Engineer: A phenylalanine just past a helix marks this site on the SpoIIAA-like protein from Salegentibacter.

The target sequence is MESLLKTIELKDTSLEFYSNYVISNVKEDVIFEDHHVEQILKICNVVFNFQPFVYISNRRVAYNVNPTIYFGLKNLDDLVGIAIVTNESKGQKTAHFEKQFSPIPFDIFTNMEEAIAWSKSLLNKK

The starting minibinder is GLDNIRSDDPYGDPEGWAETLLLVAAREMSAVSEAEAERWLKRVARRFGLSEKHIARLRELYEEAKRERAQ

Computed backbone of the complex, before any changes:
């Protein structure tokens, strides 16, 4: 298993960085808006030295996402995919709805190991 | 997108967000050689459109990070 390289603790999420993917452990009662996503992704760009990466959202607690955040993702060359990890049926239904708005690879998983494997598959293309 | 600030969102404060981003960048820069750090600084400044004020702040934070790492 790949080693955790660093952690950045933010008010609304804890970011765990690996070589080319990041796991975001979202805290309770957070509402993600466009400015949230933009700033978090800028932090990720810096940590990955502007190289391609996958963002894994670990949704262990209730939180909300404004679906308009996905409209801007097609302009982000470095973000190659989004994985959602949730084990609740409501969370899975919400994430499947969100998938319809994503201009980049987006998939939903019930466990982290599958999300990581999927991320590595995307990053190893060609 | 900084105009959509919630009252309990530290990321909505433009100066607070800039400081956080620059601190992350400064720490990454302090982990590499001075030549690599300068190239990284120029890349960060270009990619995020940093003002001269923010570039100067990034250099200050970088020097601080270097001193802390040397301790």
């Amino acid at each position: 298993m790949e080693s955790l390289l660093k952690t950045i603790e933010l008010k609304d999420t804890s970011l765990e960085f690996y070589s080319n993917y990041v796991i975001s452990n979202v805290k309770e009662d957070v509402i993600f808006e466009d400015h949230h996503v933009e700033q978090i992704l800028k932090i990720c760009n810096v940590v990955f030295n502007f190289q391609p990466f996958v963002y894994i959202s670990n949704r262990r607690v209730a939180y909300n996402v404004n679906p308009t955040i996905y409209f801007g993702l097609k302009n982000l060359d470095d973000l190659v995919g989004i994985a959602i990890v949730t084990n609740e049926s409501k969370g899975q239904k919400t994430a499947h709805f969100e998938k319809q708005f994503s201009p980049i690879p987006f998939d939903i998983f019930t466990n982290m190991e599958e999300a990581i494997a999927w991320s590595k598959s995307l990053l190893n293309k060609k | 997108g900084l105009d959509n600030i919630r009252s309990d969102d530290p990321y909505g404060d433009p100066e607070g967000w800039a400081e956080t981003l620059l601190l992350v960048a400064a720490r990454e820069m302090s982990a590499v050689s001075e030549a690599e750090a300068e190239r990284w600084l120029k890349r960060v400044a270009r990619r995020f459109g940093l003002s001269e004020k923010h570039i100067a702040r990034l250099r200050e934070l970088y020097e601080e990070a270097k001193r802390e790492r040397a301790q």

How do they meet?

Analyst: Every structure and outcome here is a computed prediction, with no experiment behind it. That phenylalanine, target F50, lies against R43, V44, R47 and F48 of the binder's second helix. From the first helix, W17, L21 and V24 gather around target I43.

Engineer: What does D9A do, in the binder loop before the first helix?

Analyst: It is predicted to improve binding greatly, and becomes the reference for comparison. Both side chains only graze target K11. Elsewhere, binder D3 gains a salt bridge to target K6 and a backbone hydrogen bond to T7, binder N4 also bonds to T7, and binder Y11 leaves target D12. Removing the aspartate may help the binder's N-terminal segment settle against the target's strand.

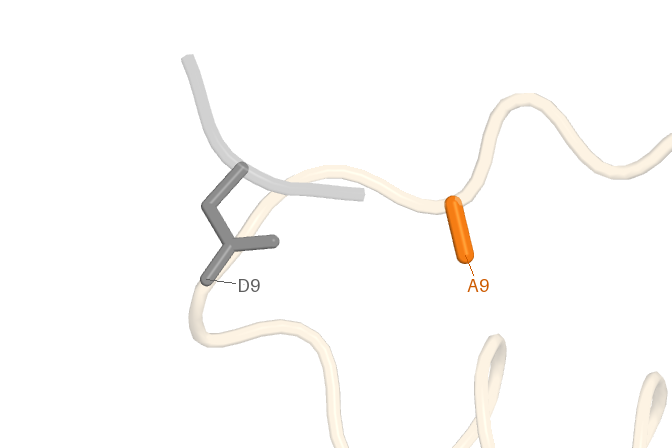
D9A, with the old binder laid onto the new pose, the old side chain gray and the new orange; target residues, blue in close-ups, are too distant to appear here. In every panel, a dashed line is a polar contact in that particular model; a bond that most other predictions lack is treated as absent in the text.

Engineer: And R43K, in the second helix?

Analyst: Predicted binding is about the same, so R43 stays. Lysine still rests on target F50 but loses the hydrogen bond to N49, which suggests that bond adds little.

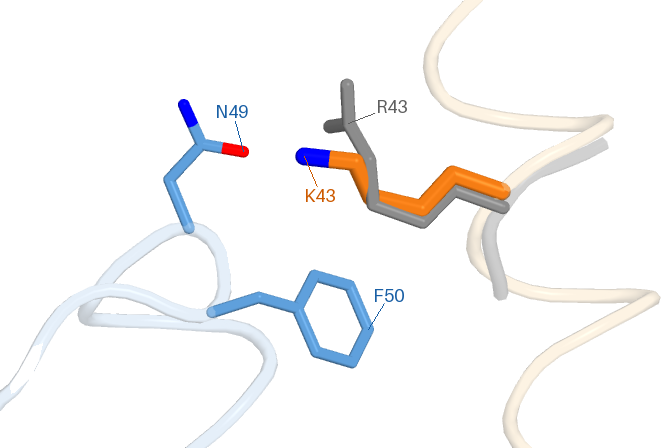
R43K beside target N49 and F50.

Engineer: What about V24Y, in the first helix?

Analyst: This mutation is predicted to impair binding severely. Valine nestles among target I8, I43 and V46, whereas the variant cannot be placed reliably. Tyrosine is probably too large for that hydrophobic patch.

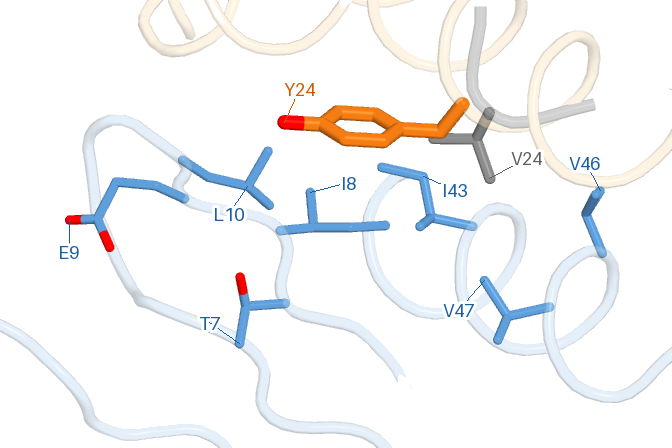
V24Y laid onto the earlier pose, near target I8, I43 and V46.

Engineer: How does I5A fare, in the binder's strand?

Analyst: It is predicted to impair binding sharply. Isoleucine lies against target I8 while its backbone bonds to T7 and E9. Alanine keeps no lasting contact, and the bonds from binder D3 and N4 disappear too. A beta-branched side chain favors strand geometry, so it may steady the whole pairing.

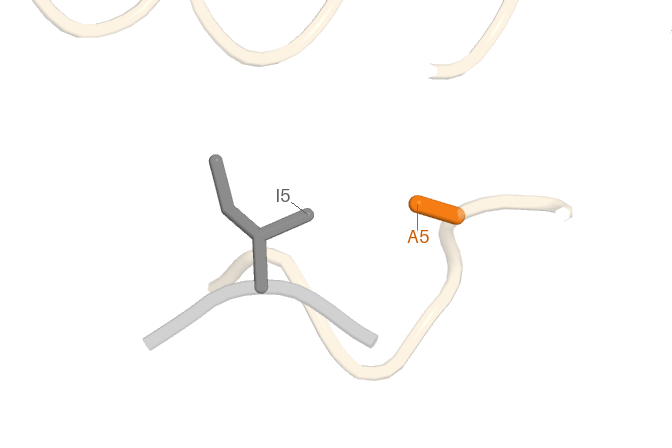
I5A, with the old binder laid onto the new pose and no target residue near enough to draw.

Engineer: What happens with A9S in the loop?

Analyst: Serine is predicted to impair binding. It skims target K11 as alanine does, but binder D3 loses its backbone bond to target T7, and binder E28 leaves target V47. The effect looks indirect.

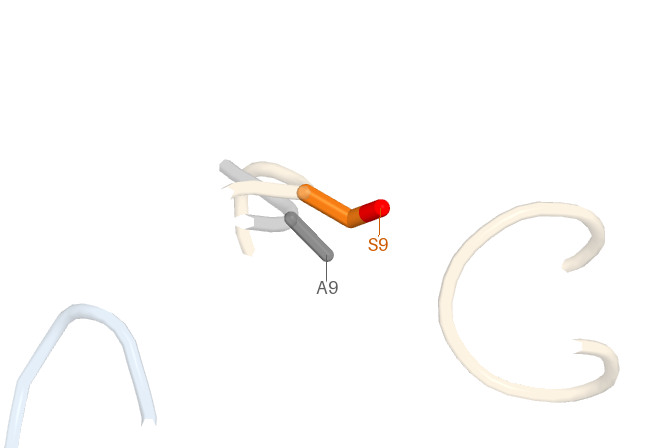
A9S, with no target residue near enough to draw.

Engineer: Suppose R6Y in the strand, Y11F in the loop and P14I in the first helix come together?

Analyst: Together they are predicted to impair binding greatly. Position 6 still touches target E9. Position 11 keeps target H35 and H36 and trades E33 for L10, D12, Q39 and I40, while position 14 loses a faint touch on Q39. Also lost are binder D3's salt bridge, N4's hydrogen bond and E28's contact with target V47. No single mutation can be blamed.

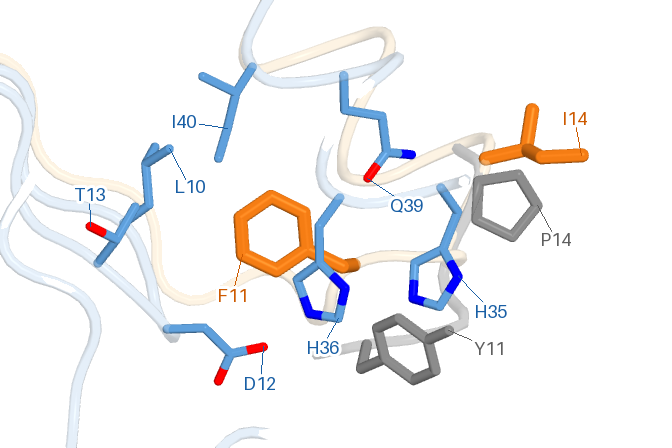
Y11F and P14I with target L10, D12, H35, H36, Q39 and I40.

Engineer: And E28Y, in the first helix?

Analyst: A large loss of binding is predicted. Glutamate forms a salt bridge with target K6 and touches V47; with tyrosine, the binder's placement is uncertain. Either the lost charge or the added bulk could be responsible.

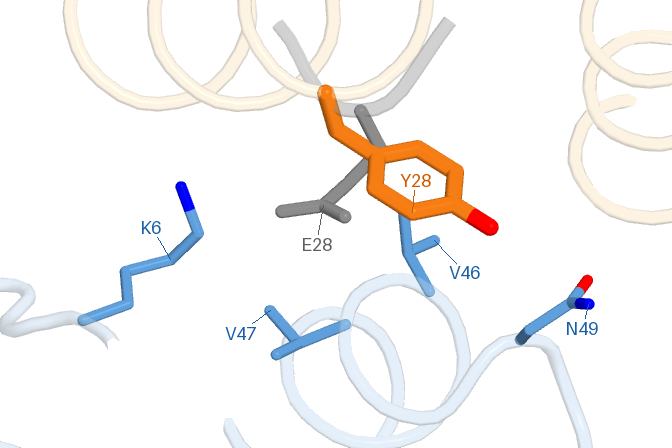
E28Y laid onto the earlier pose, near target K6, V46, V47 and N49.

Engineer: What about S7Y, V24T and W40M, across the strand and both helices?

Analyst: The combination is predicted to impair binding heavily. In the reference, the S7 backbone bonds to target E9 and K11, V24 fills its hydrophobic patch, and W40 lies on target V46 and N49. The variant has no dependable arrangement, and the three effects cannot be separated.

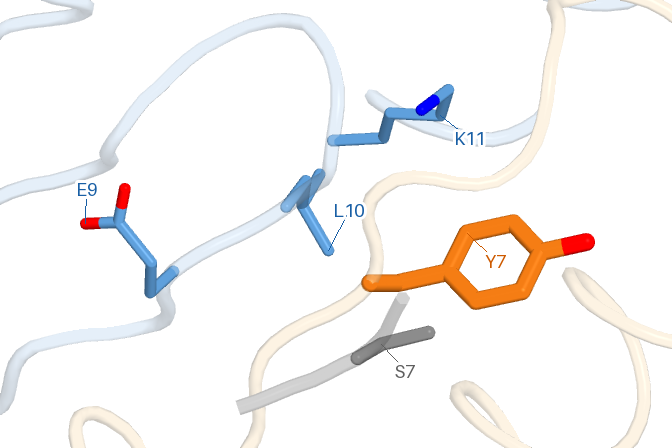
S7Y laid onto the earlier pose, beside target E9, L10 and K11.

Engineer: What does Y11P do in the loop?

Analyst: It leaves predicted binding essentially unchanged, and the reference stands. Tyrosine touches target E33, H35 and H36, and proline only H36, so the aromatic ring seems dispensable.

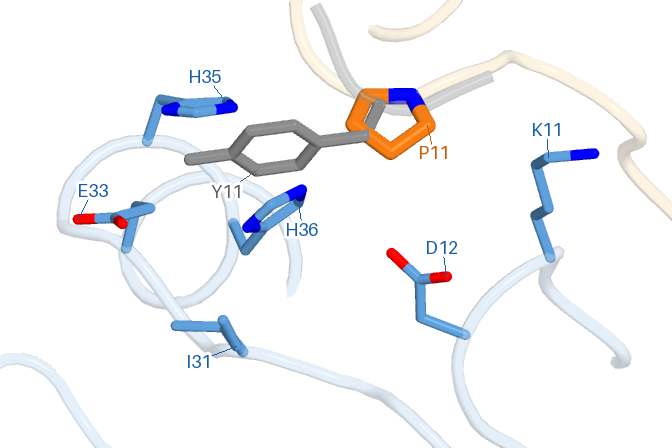
Y11P near target E33, H35 and H36.

Engineer: And R6L, in the strand?

Analyst: Leucine is predicted to impair binding drastically. Arginine lies against target E9, while the variant finds no trustworthy position. A positive charge may suit that acidic neighbor, even without a modelled salt bridge.

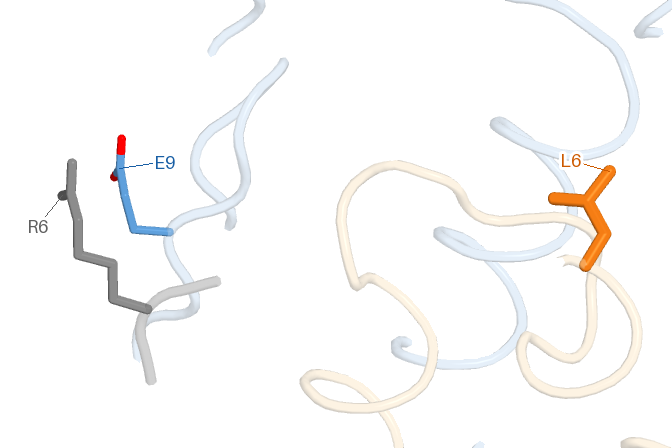
R6L laid onto the earlier pose, beside target E9.

Engineer: How does the loop take A9L?

Analyst: That is predicted to impair binding. Leucine also just brushes target K11. Binder Y11 regains target D12, but binder D3 loses its backbone bond to T7, as with serine. Alanine may suit the neighboring strand better, though its own contacts do not explain why.

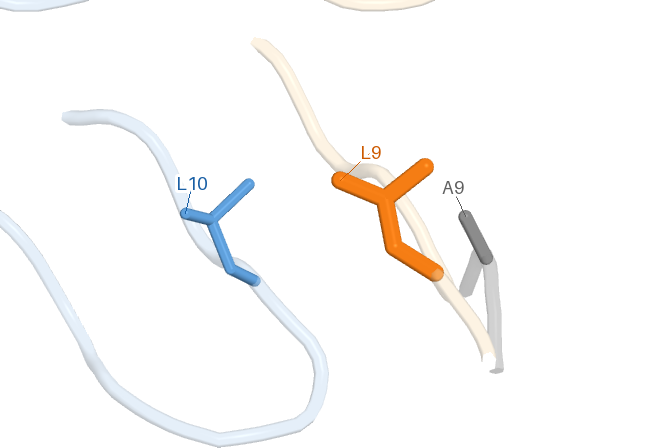
A9L near target L10.

Engineer: What about W40R, in the second helix?

Analyst: Arginine is predicted to improve binding greatly, and joins D9A in the reference. Tryptophan touches target V46 and N49, and arginine only N49. A flexible polar side chain may suit that spot, but the contacts do not account for so large a gain.

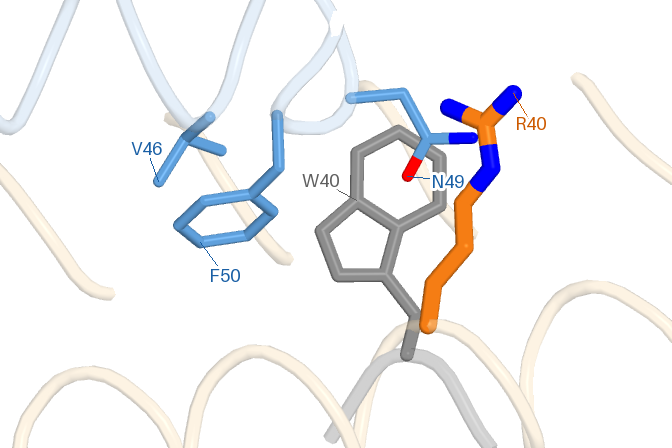
W40R beside target V46, N49 and F50.

Engineer: And W17S, in the first helix?

Analyst: Predicted binding holds about level, and W17 stays. Tryptophan covers target L10, Q39 and I43 and hydrogen-bonds to Q39. Serine has only a backbone-mediated bond to Q39, while binder Y11 picks up target L10 and K11, perhaps compensating.

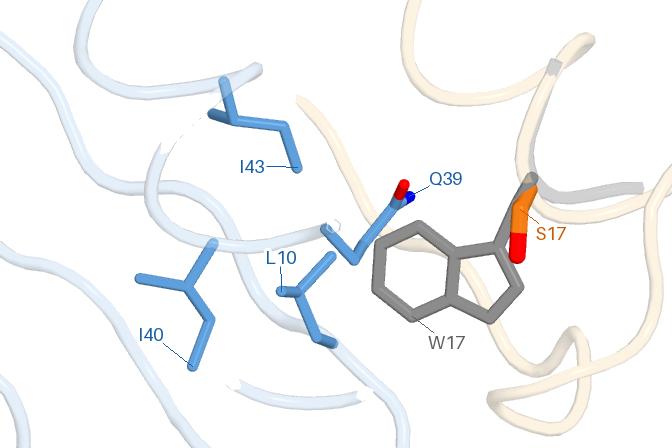
W17S with target L10, Q39, I40 and I43.

Engineer: What comes of D3M in the strand, with A9Y and G12Y in the loop?

Analyst: Little change in binding is predicted, so none is kept. Methionine loses D3's hold on target K6 and T7. Position 9 goes from grazing target K11 to lying on D34 and H35, and position 12 newly reaches H35. The binder shifts, and its I5 parts from target T7, I8 and E9. The new aromatic contacts may offset the lost pairing.

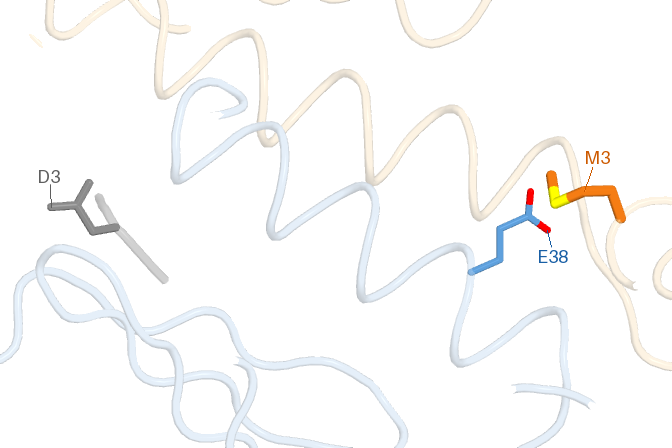
D3M near target E38, with the old binder laid onto the new pose.

Engineer: How about E28A, in the first helix?

Analyst: It is predicted to bind about as well, and E28 remains. Alanine gives up the salt bridge to target K6, scarcely reaching it, and loses V47. That points to bulk, more than lost charge, as the trouble with E28Y.

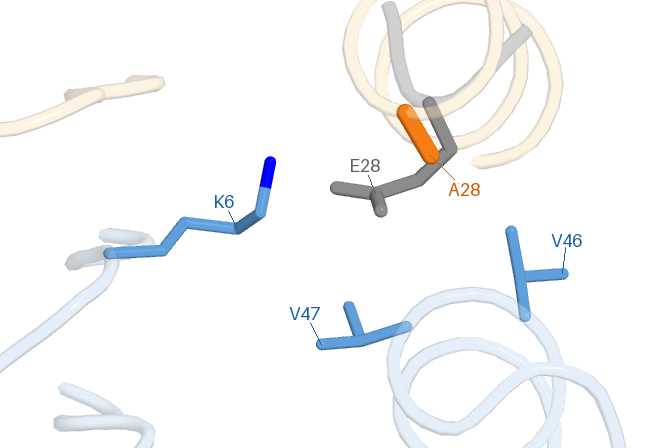
E28A near target K6, V46 and V47.

Engineer: And N4S, in the strand?

Analyst: Predicted binding hardly moves, and the reference stands. Either residue makes only glancing contact with target T7, so there seems little to lose.

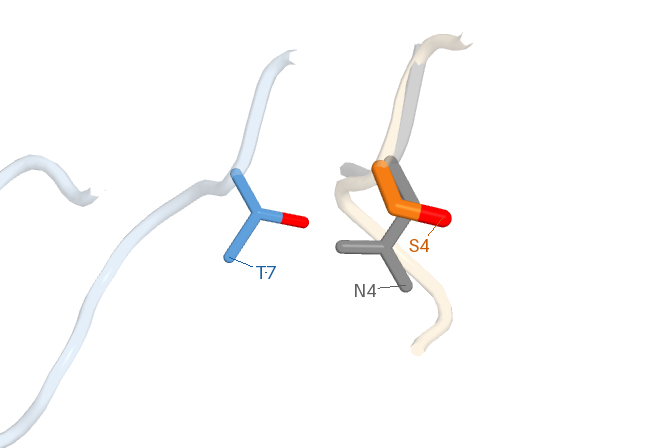
N4S beside target T7.

Engineer: What about N4V in the strand, with P10D and Y11P in the loop?

Analyst: This variant is predicted to improve binding, and all three mutations are carried forward. Position 4 still skims target T7. D10 turns a faint touch on target K11 into a salt bridge, and P11 trades target D12 and H36 for K11 and a backbone hydrogen bond to Q39. Binder L2 gains target L4 and K6, while binder I5 and V24 lose target I8 and I43, respectively. The new charge pair is a plausible contributor, but no variant isolates it.

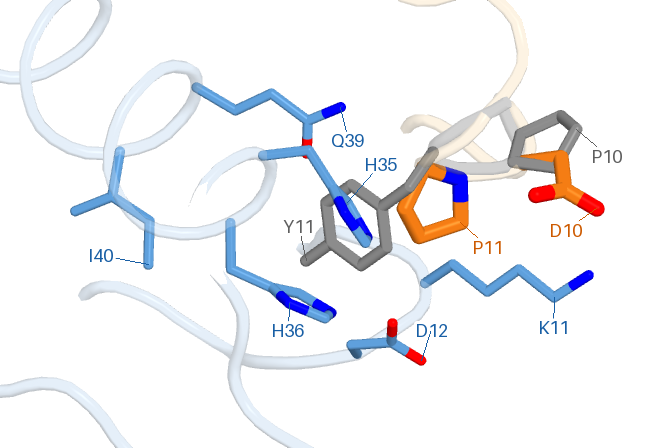
Y11P and P10D with target K11, D12, H36 and Q39.

Engineer: Which design ranks highest overall?

Analyst: The one combining N4V, D9A, P10D, Y11P and W40R. It is predicted to bind far better than the start, with a confidently modelled interface.

Its sequence is GLDVIRSDADPGDPEGWAETLLLVAAREMSAVSEAEAERRLKRVARRFGLSEKHIARLRELYEEAKRERAQ

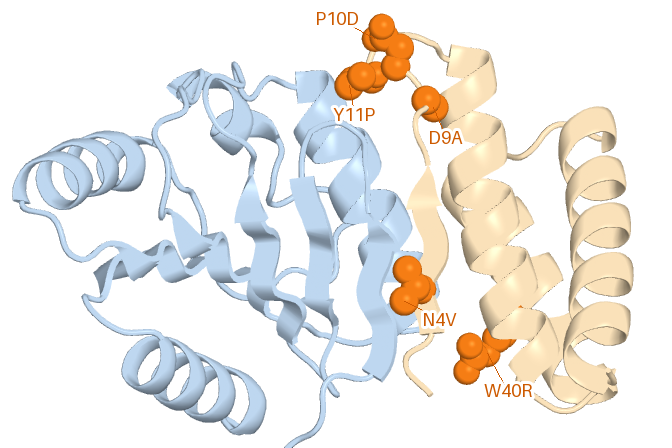
The whole final complex, with the target pale blue, the binder pale orange and side chains that differ from the start as orange spheres.

Engineer: So what does this target want from a binder?

Analyst: The predictions favor a strand pairing with target T7 and E9 through binder positions 3, 5 and 7, with isoleucine at 5, arginine at 6 and alanine in the loop at 9. Aspartate at 10, facing target K11, is favored in company with binder V4 and P11.

On the helices, binder L21 and a compact hydrophobic V24 cover the patch of target I8, I43 and V46. Binder R43, V44, R47 and F48 surround target F50, though of these four only position 43 is varied, and it accepts lysine. At 40, arginine is favored over tryptophan.

Binder positions 4, 11, 17 and 28 tolerate smaller residues. The predictions argue against tyrosine at 24 or 28, alanine at 5, leucine at 6, and aspartate, serine or leucine at 9.